The target was the phage head closure protein from Ileibacterium valens, possibly just one domain of it. The site combined a stretch of strands with a short helix and nearby loops, offering hydrophobic side chains interspersed with charged ones.

Target sequence: MEIALLNQRILIQLRTAFTDELGNHGSTWEDYYSCAATISNESGAPNQTAGIYENPAEIAFTIRYCKAALGIDPMLHRVVFNNQNYQILTVDHQSYKGDWIKISCKKEPA

Starting binder, a 75-residue minibinder: DDEFEELFRQLERAYENGNPEEVYELAIELLRLLAANADDEDGDEDDYKDFQRIIFIIRLYRYYARYQAEKKKNQ

The predicted pose of the binder on its target:
């Protein structure tokens, strides 16, 4: 049985690249979109069916479909919730036709 | 609308001038501009395609910029 936390505030950040004066490339996180989300956990049990460990999602953020959310991408964005950074694994926006968008994440390593 | 088209023209010029860092920066600005009019019912198929194209450019040029930096360090 999945437990959901309704109407929670999340912040979606965009990773942007910069070049410092020495020519070194780096990145920083900048605010992209803040919204309400329904938060649910994905799975608590390990899955080793094929003998290959996959990196399963731990938490999902379901948000309302909107124009700003169409730009959310697993390589470019992360979610910040409750002072924790979450890596986005998948974004399910039903190929631009859905009423909701589900962002499946795992907690970023410390 | 007119701001989007102007930024896209600037991106095209940056591409033609062989300035990949400017292409990347303009693509980021285009992404922010599309998101700035956040309206929970205002996304359609054309908007999705525009986001997909811009995201593709950002991914490509971010990877390209990192590759160029690695080459400089190895020289």
């Amino acid at each position: 049985m999945e437990i959901a936390l309704l109407n929670q505030r999340i912040l979606i950040q965009l990773r942007t690249a910069f070049t410092d004066e020495l020519g070194n490339h780096g990145s920083t996180w900048e605010d992209y979109y803040s919204c309400a989300a329904t938060i649910s956990n994905e799975s608590g049990a390990p899955n080793q069916t094929a003998g290959i460990y996959e990196n399963p999602a731990e938490i999902a953020f379901t948000i309302r479909y909107c124009k700003a959310a169409l730009g959310i991408d697993p390589m470019l964005h992360r979610v910040v919730f409750n002072n924790q950074n979450y890596q986005i694994l998948t974004v399910d926006h039903q190929s631009y036709k859905g009423d909701w968008i589900k962002i499946s994440c795992k907690k970023e390593p410390a | 609308d007119d701001e989007f088209e102007e930024l896209f023209r600037q991106l095209e010029r940056a591409y033609e001038n062989g300035n990949p860092e400017e292409v990347y920066e303009l693509a980021i600005e285009l992404l922010r501009l599309l998101a700035a009019n956040a309206d929970d019912e205002d996304g359609d198929e054309d908007d999705y395609k525009d986001f997909q194209r811009i995201i593709f450019i950002i991914r490509l040029y971010r990877y390209y910029a990192r590759y160029q930096a690695e080459k400089k360090k190895n020289q």

All structures and outcomes here were computed, and none was tested experimentally. The starting binder, which served as the current lead until something beat it, met the target mainly through its second and third helices.

When introduced into this binder, D40->N + R62->W + A69->G impaired predicted binding. The variant could not be placed reliably on the target. Binder D40, in a loop, had made no steady contact, while on helix 3 R62 had sat near the like-charged target R15 and A69 against target H25. Tryptophan removed the repulsion but may have been too bulky, and glycine tends to loosen a helix.

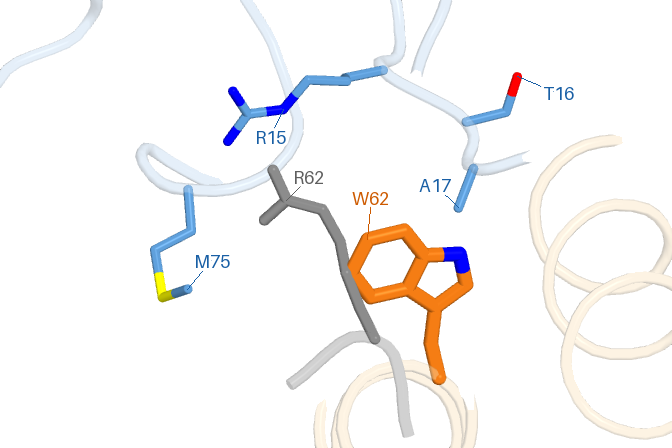
R62->W overlaid on the earlier pose near target R15, T16, A17 and M75, with the old side chain gray, the new one orange and target residues blue. In every panel, a dashed line is a polar contact in that particular model; the text counts only contacts that most of the models share.

Benchmarked against the current lead, the A35->I + Y48->N design ranked far lower for predicted binding. No dependable complex emerged. Binder A35 on helix 2 had nestled against target Y32 and A68, and Y48 on helix 3 had covered target L70, H93 and Y96. Isoleucine could have crowded the first spot, while a small, polar asparagine could have left the second exposed.

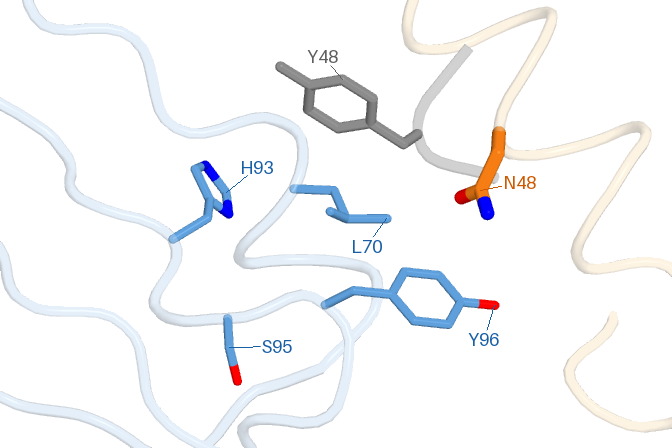
Y48->N beside target L70, H93, S95 and Y96.

For R32->W + F51->Q, computed affinity declined steeply from the current lead. The binding mode became uncertain. Binder R32 on helix 2 had formed a salt bridge with target E30, and F51 on helix 3 had rested on target K67, L70 and G71. Glycine leaves room for a flat ring to lie close to the backbone, a fit that glutamine would probably not reproduce, though either edit could have been responsible.

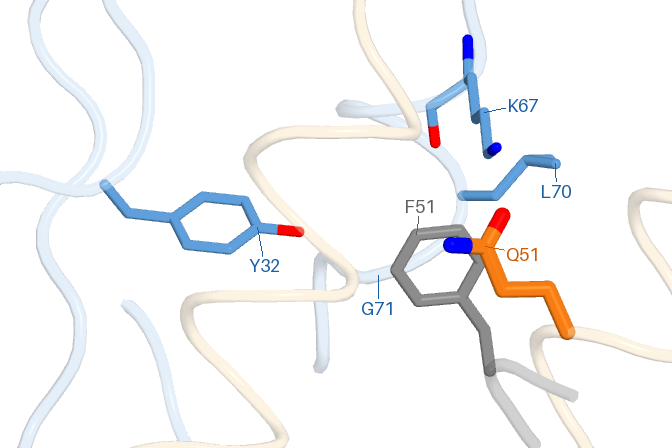
F51->Q overlaid on the earlier pose near target Y32, K67, L70 and G71.

Introducing Y24->E + R32->T severely impaired predicted binding. There was no trustworthy pose to inspect. Binder Y24 on helix 2 had both leaned on target A17 and hydrogen-bonded to its backbone. Glutamate offered neither the ring nor the hydroxyl donor, and threonine could not replace the salt bridge from binder R32 to target E30.

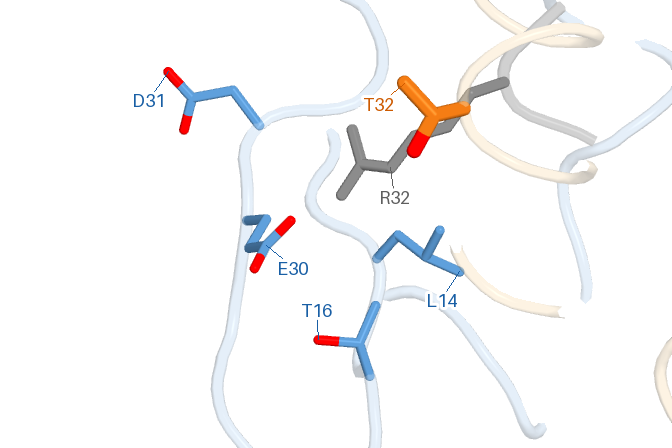
R32->T overlaid on the earlier pose near target L14, T16, E30 and D31.

Against the current lead, Y24->N + D47->V + I55->L ranked much lower for modelled binding. Its placement was again unresolved. Besides removing the binder's Y24 ring, it took away the charge of D47 on helix 3, which had paired with target K67. It also reshaped binder position 55, which had touched target G71, D73 and L76. Chemically, that was the mildest of the three edits.

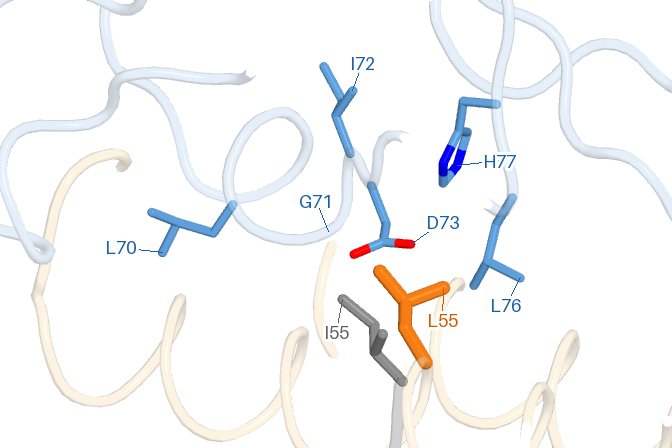
I55->L overlaid on the earlier pose near target L70, G71, I72, D73, L76 and H77.

With D40->R + D42->E, predicted affinity stayed about level with the current lead. Binder D42 had only grazed target K67, and neither new loop residue made a lasting contact, which probably explained why even a charge reversal was tolerated. Binder Y48 lost touch with target H93 at no evident cost. The edits were not kept.

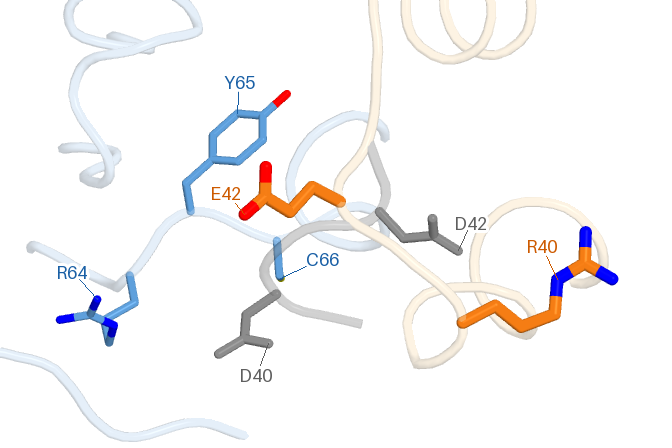
D42->E and D40->R near target R64, Y65 and C66.

Putting I58->M + R62->Q into the binder improved predicted binding. On helix 3, I58 had touched target L76, whereas the longer, more flexible methionine reached target L14 as well. Glutamine at binder position 62 replaced an awkward meeting of positive charges with a hydrogen bond to target R15. Both changes made chemical sense, although their contributions could not be separated. This design became the current lead.

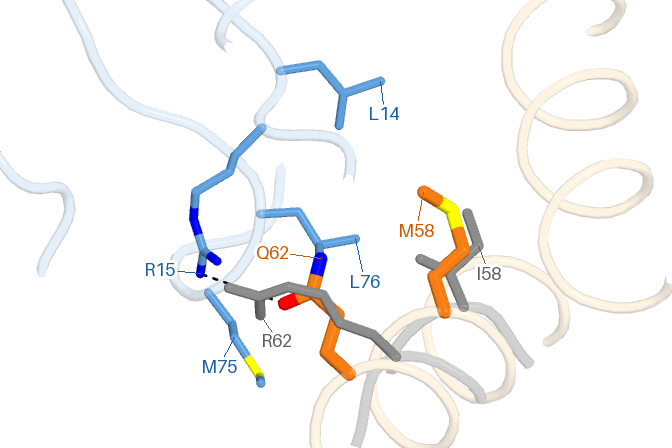
R62->Q and I58->M with target L14, R15, M75 and L76.

Compared with that lead, R32->E + D40->N + Y63->M ranked far lower for predicted binding. It yielded no convincing docked structure. Glutamate at binder position 32 would have faced target E30, potentially turning attraction into repulsion. Binder Y63 on helix 3 also gave up the ring that had lain against target M75. D40 had no steady contact to lose.

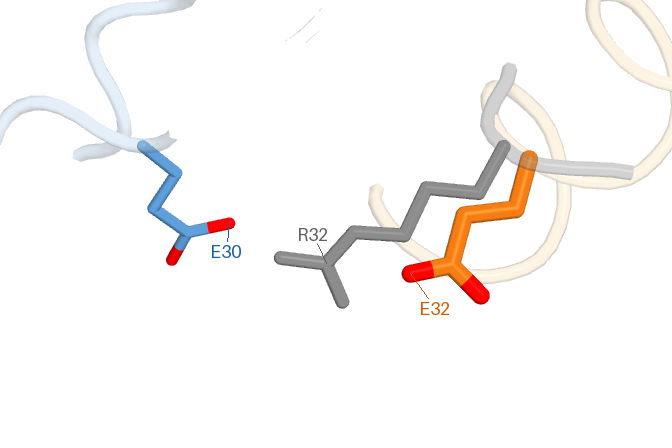
R32->E overlaid on the earlier pose near target E30.

For R32->Y + A65->V, computed affinity rose above the current lead. The binder's new Y32 gave up the salt bridge to target E30, but settled against target L14 and Y32 and hydrogen-bonded to the backbone of target D31. On helix 3, valine turned alanine's glancing touch on target H25 into proper packing, and binder Y61 gained contact with target A17.

The salt bridge was therefore dispensable, at least in this combination. Tyrosine plausibly suited the spot because it brought both a ring and a hydroxyl. Both edits were carried forward.

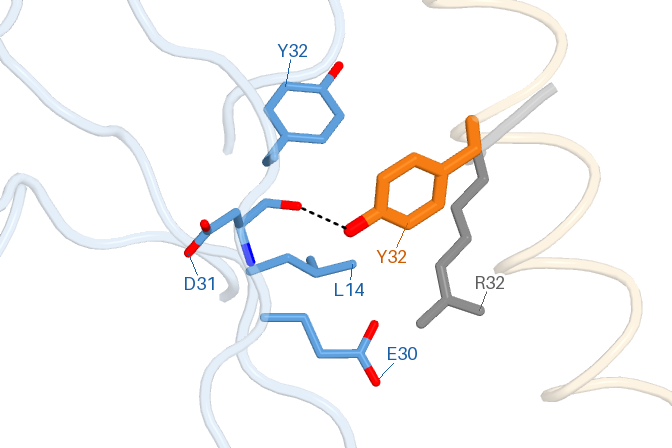
R32->Y with target L14, E30, D31 and Y32.

Adding A35->P + Y61->F sharply impaired predicted binding. The complex could no longer be modelled with confidence. Proline lacks the backbone NH that a helix needs, so it may have distorted helix 2 where binder A35 met target Y32 and A68. Phenylalanine retained the ring that binder Y61 had set against target A17, making it the less obvious suspect.

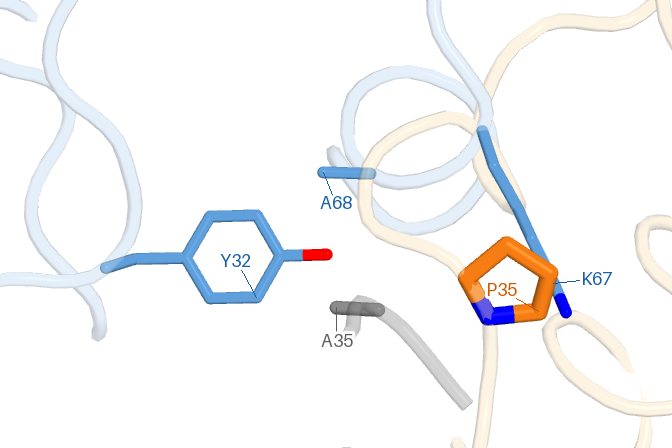
A35->P overlaid on the earlier pose near target Y32, K67 and A68.

Set beside the current lead, D40->P + R66->D + K72->E ranked higher for predicted binding. Binder R66 on helix 3 had made no steady contact, but aspartate there formed a salt bridge with target R15. Farther along, K72 had merely brushed target L22, G23 and N24. Glutamate lay against target N24 and H25 and hydrogen-bonded to both the backbone and the side chain of H25. In the binder's loop, P40 only skimmed target C66 and K67.

Elsewhere, binder Y32 gained a hydrogen bond to target E30. Binder Q62 now rested on target R15 and bonded to target S27 in place of the R15 backbone, while binder I55 lost contact with target G71. The two acids were the likeliest contributors, though neither was tested alone. All three edits entered the current lead.

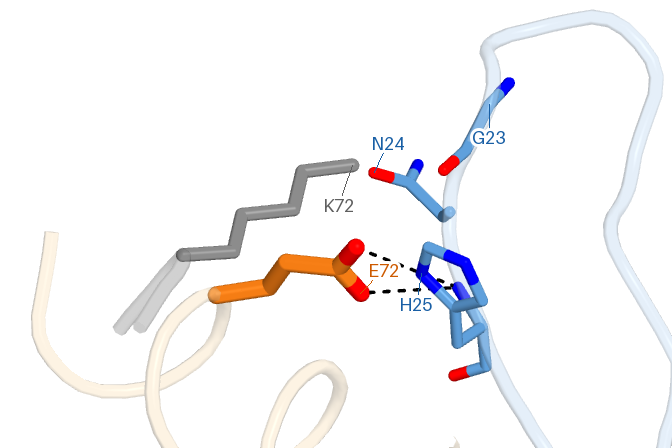
K72->E near target G23, N24 and H25, with the previous binder overlaid on the new pose.

With L26->I + I55->L, expected affinity showed no real departure from the current lead. Binder position 26 on helix 2 made no steady contact either way. Leucine at 55 stayed on target D73 and traded target L76 for G71, and binder D47 recovered its salt bridge to target K67. This tolerance suggested that the earlier loss involving I55->L owed more to Y24->N or D47->V. The lead was unchanged.

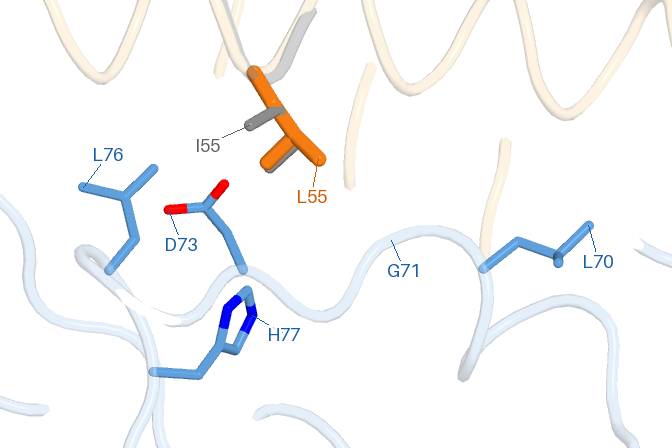
I55->L with target L70, G71, D73, L76 and H77.

When introduced together, F51->Q + R59->K greatly weakened predicted binding. No reliable pose remained. Binder R59 on helix 3 had formed a salt bridge with target D73 while lying across target M75 and L76. Lysine kept the charge, though not the broad guanidinium group. Since F51->Q had now featured in two large declines, losing the ring over target K67, L70 and G71 seemed the stronger explanation.

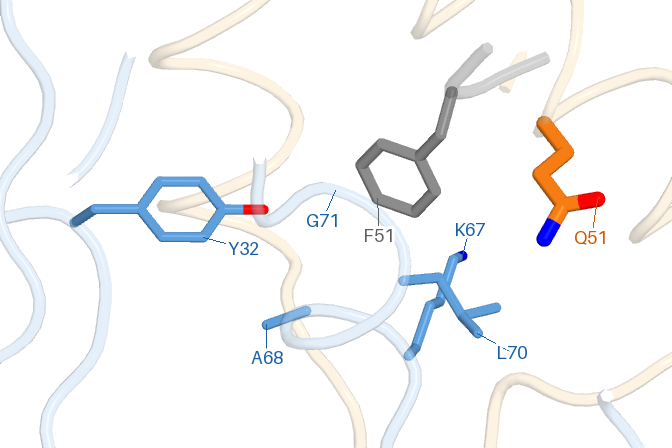
F51->Q overlaid on the earlier pose near target Y32, K67, A68, L70 and G71.

Benchmarked against the current lead, N37->I + Q68->A ranked lower for modelled binding. Binder loop position 37 made only marginal contact with target K67 before and after, and position 68 on helix 3 still touched target H25. The backbone of binder L34 lost its hydrogen bond to target K67, while binder D47 gained a salt bridge to it. These contacts did not clearly explain the decline.

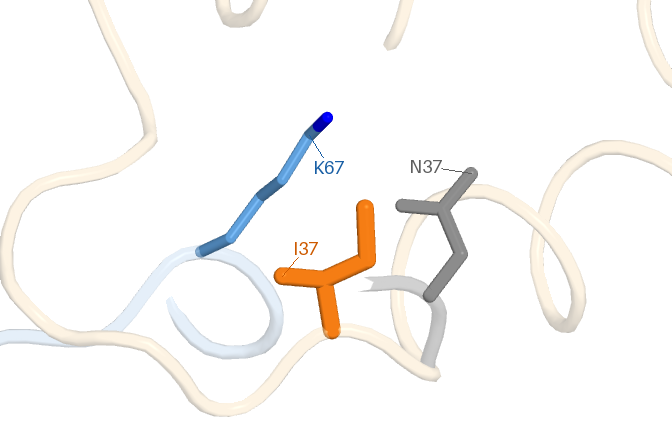
N37->I near target K67, with the previous binder overlaid on the new pose.

For Y24->I + D42->N, predicted affinity fell far below the current lead. The binder's position on the target was left in doubt. Isoleucine was hydrophobic but could not supply the hydrogen bond from binder Y24 to the target A17 backbone. Binder D42 had by then acquired a backbone-to-backbone hydrogen bond with target K67. Asparagine could in principle keep that, so suspicion fell mainly on position 24.

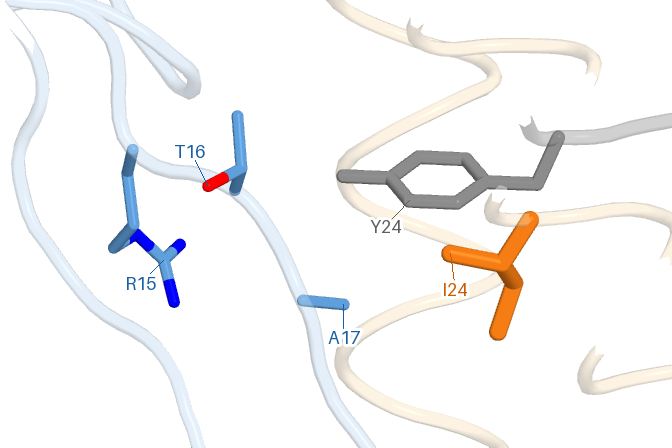
Y24->I overlaid on the earlier pose near target R15, T16 and A17.

Introducing Y24->S + D47->V badly impaired computed binding. It too lacked a credible pose. Serine kept a hydroxyl, but probably on too short a side chain to reach target A17. Valine replaced the binder aspartate lying against target K67, removing a complementary charge and adding a residue less comfortable in a helix.

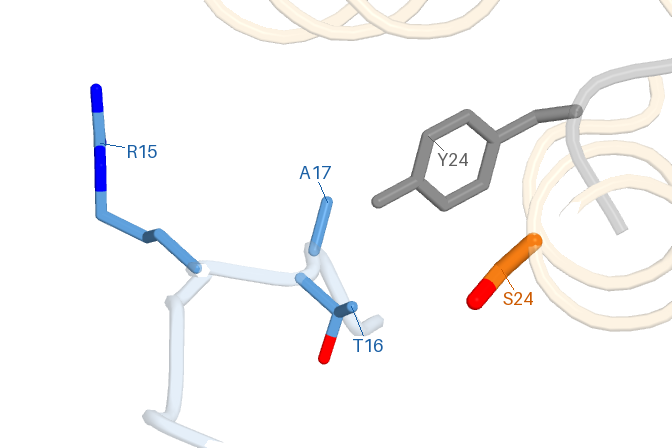
Y24->S overlaid on the earlier pose near target R15, T16 and A17.

Relative to the current lead, L31->I + D47->V + A69->E ranked far lower for predicted binding. The modelling did not settle on a complex. Binder L31 on helix 2 had fitted against target L14 and Y32, where isoleucine's earlier branch may have sat poorly. Glutamate added bulk and charge where binder A69 had met target H25, and D47->V again removed the acid beside target K67. Any of these could have contributed.

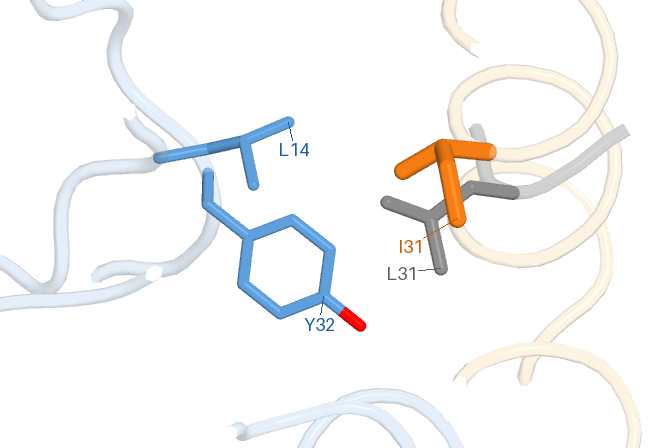
L31->I overlaid on the earlier pose near target L14 and Y32.

The best design overall carried R32->Y + D40->P + I58->M + R62->Q + A65->V + R66->D + K72->E. Its predicted binding was far better than that of the starting binder, and its interface was modelled with confidence.

Final sequence: DDEFEELFRQLERAYENGNPEEVYELAIELLYLLAANADPEDGDEDDYKDFQRIIFIMRLYQYYVDYQAEKEKNQ

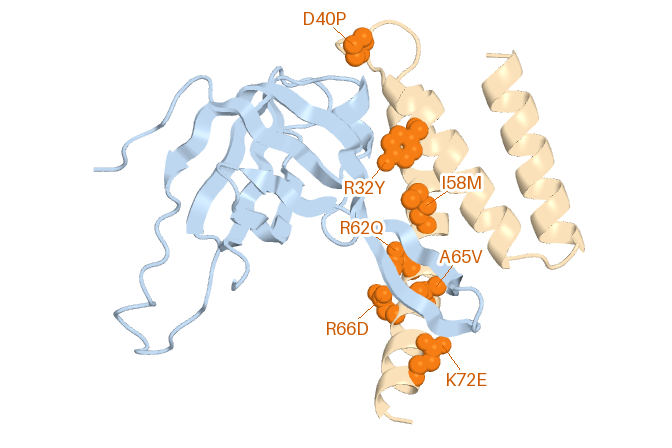
The final complex, with the target pale blue, the binder pale orange and side chains differing from the start as orange spheres.

For this target, the predictions favored a hydrophobic center with aromatic residues around it. Binder L31 and M58 covered target L14, I55 and M58 covered target L76, and leucine also served at 55. Binder Y24 supplied a ring and a hydrogen bond at target A17, binder Y32 did likewise across target L14 and E30 to Y32, and binder Y48 and F51 lay over the region around target L70.

At the polar edges, they favored complementary partners: binder R59 for target D73, neutral Q62 and acidic D66 for target R15, and D47 beside target K67. Target H25 was met by compact V65 and A69, along with Q68 and the hydrogen-bonding E72. Binder loop position 40 accepted quite different side chains.

The predictions argued against stripping the rings from binder positions 24, 48 or 51, putting valine at 47, placing isoleucine or proline at 35, or setting like charges opposite target R15 and E30. Every design combined edits, so these preferences remained inferences, best supported where the pattern recurred, as at binder Y24, D47 and F51.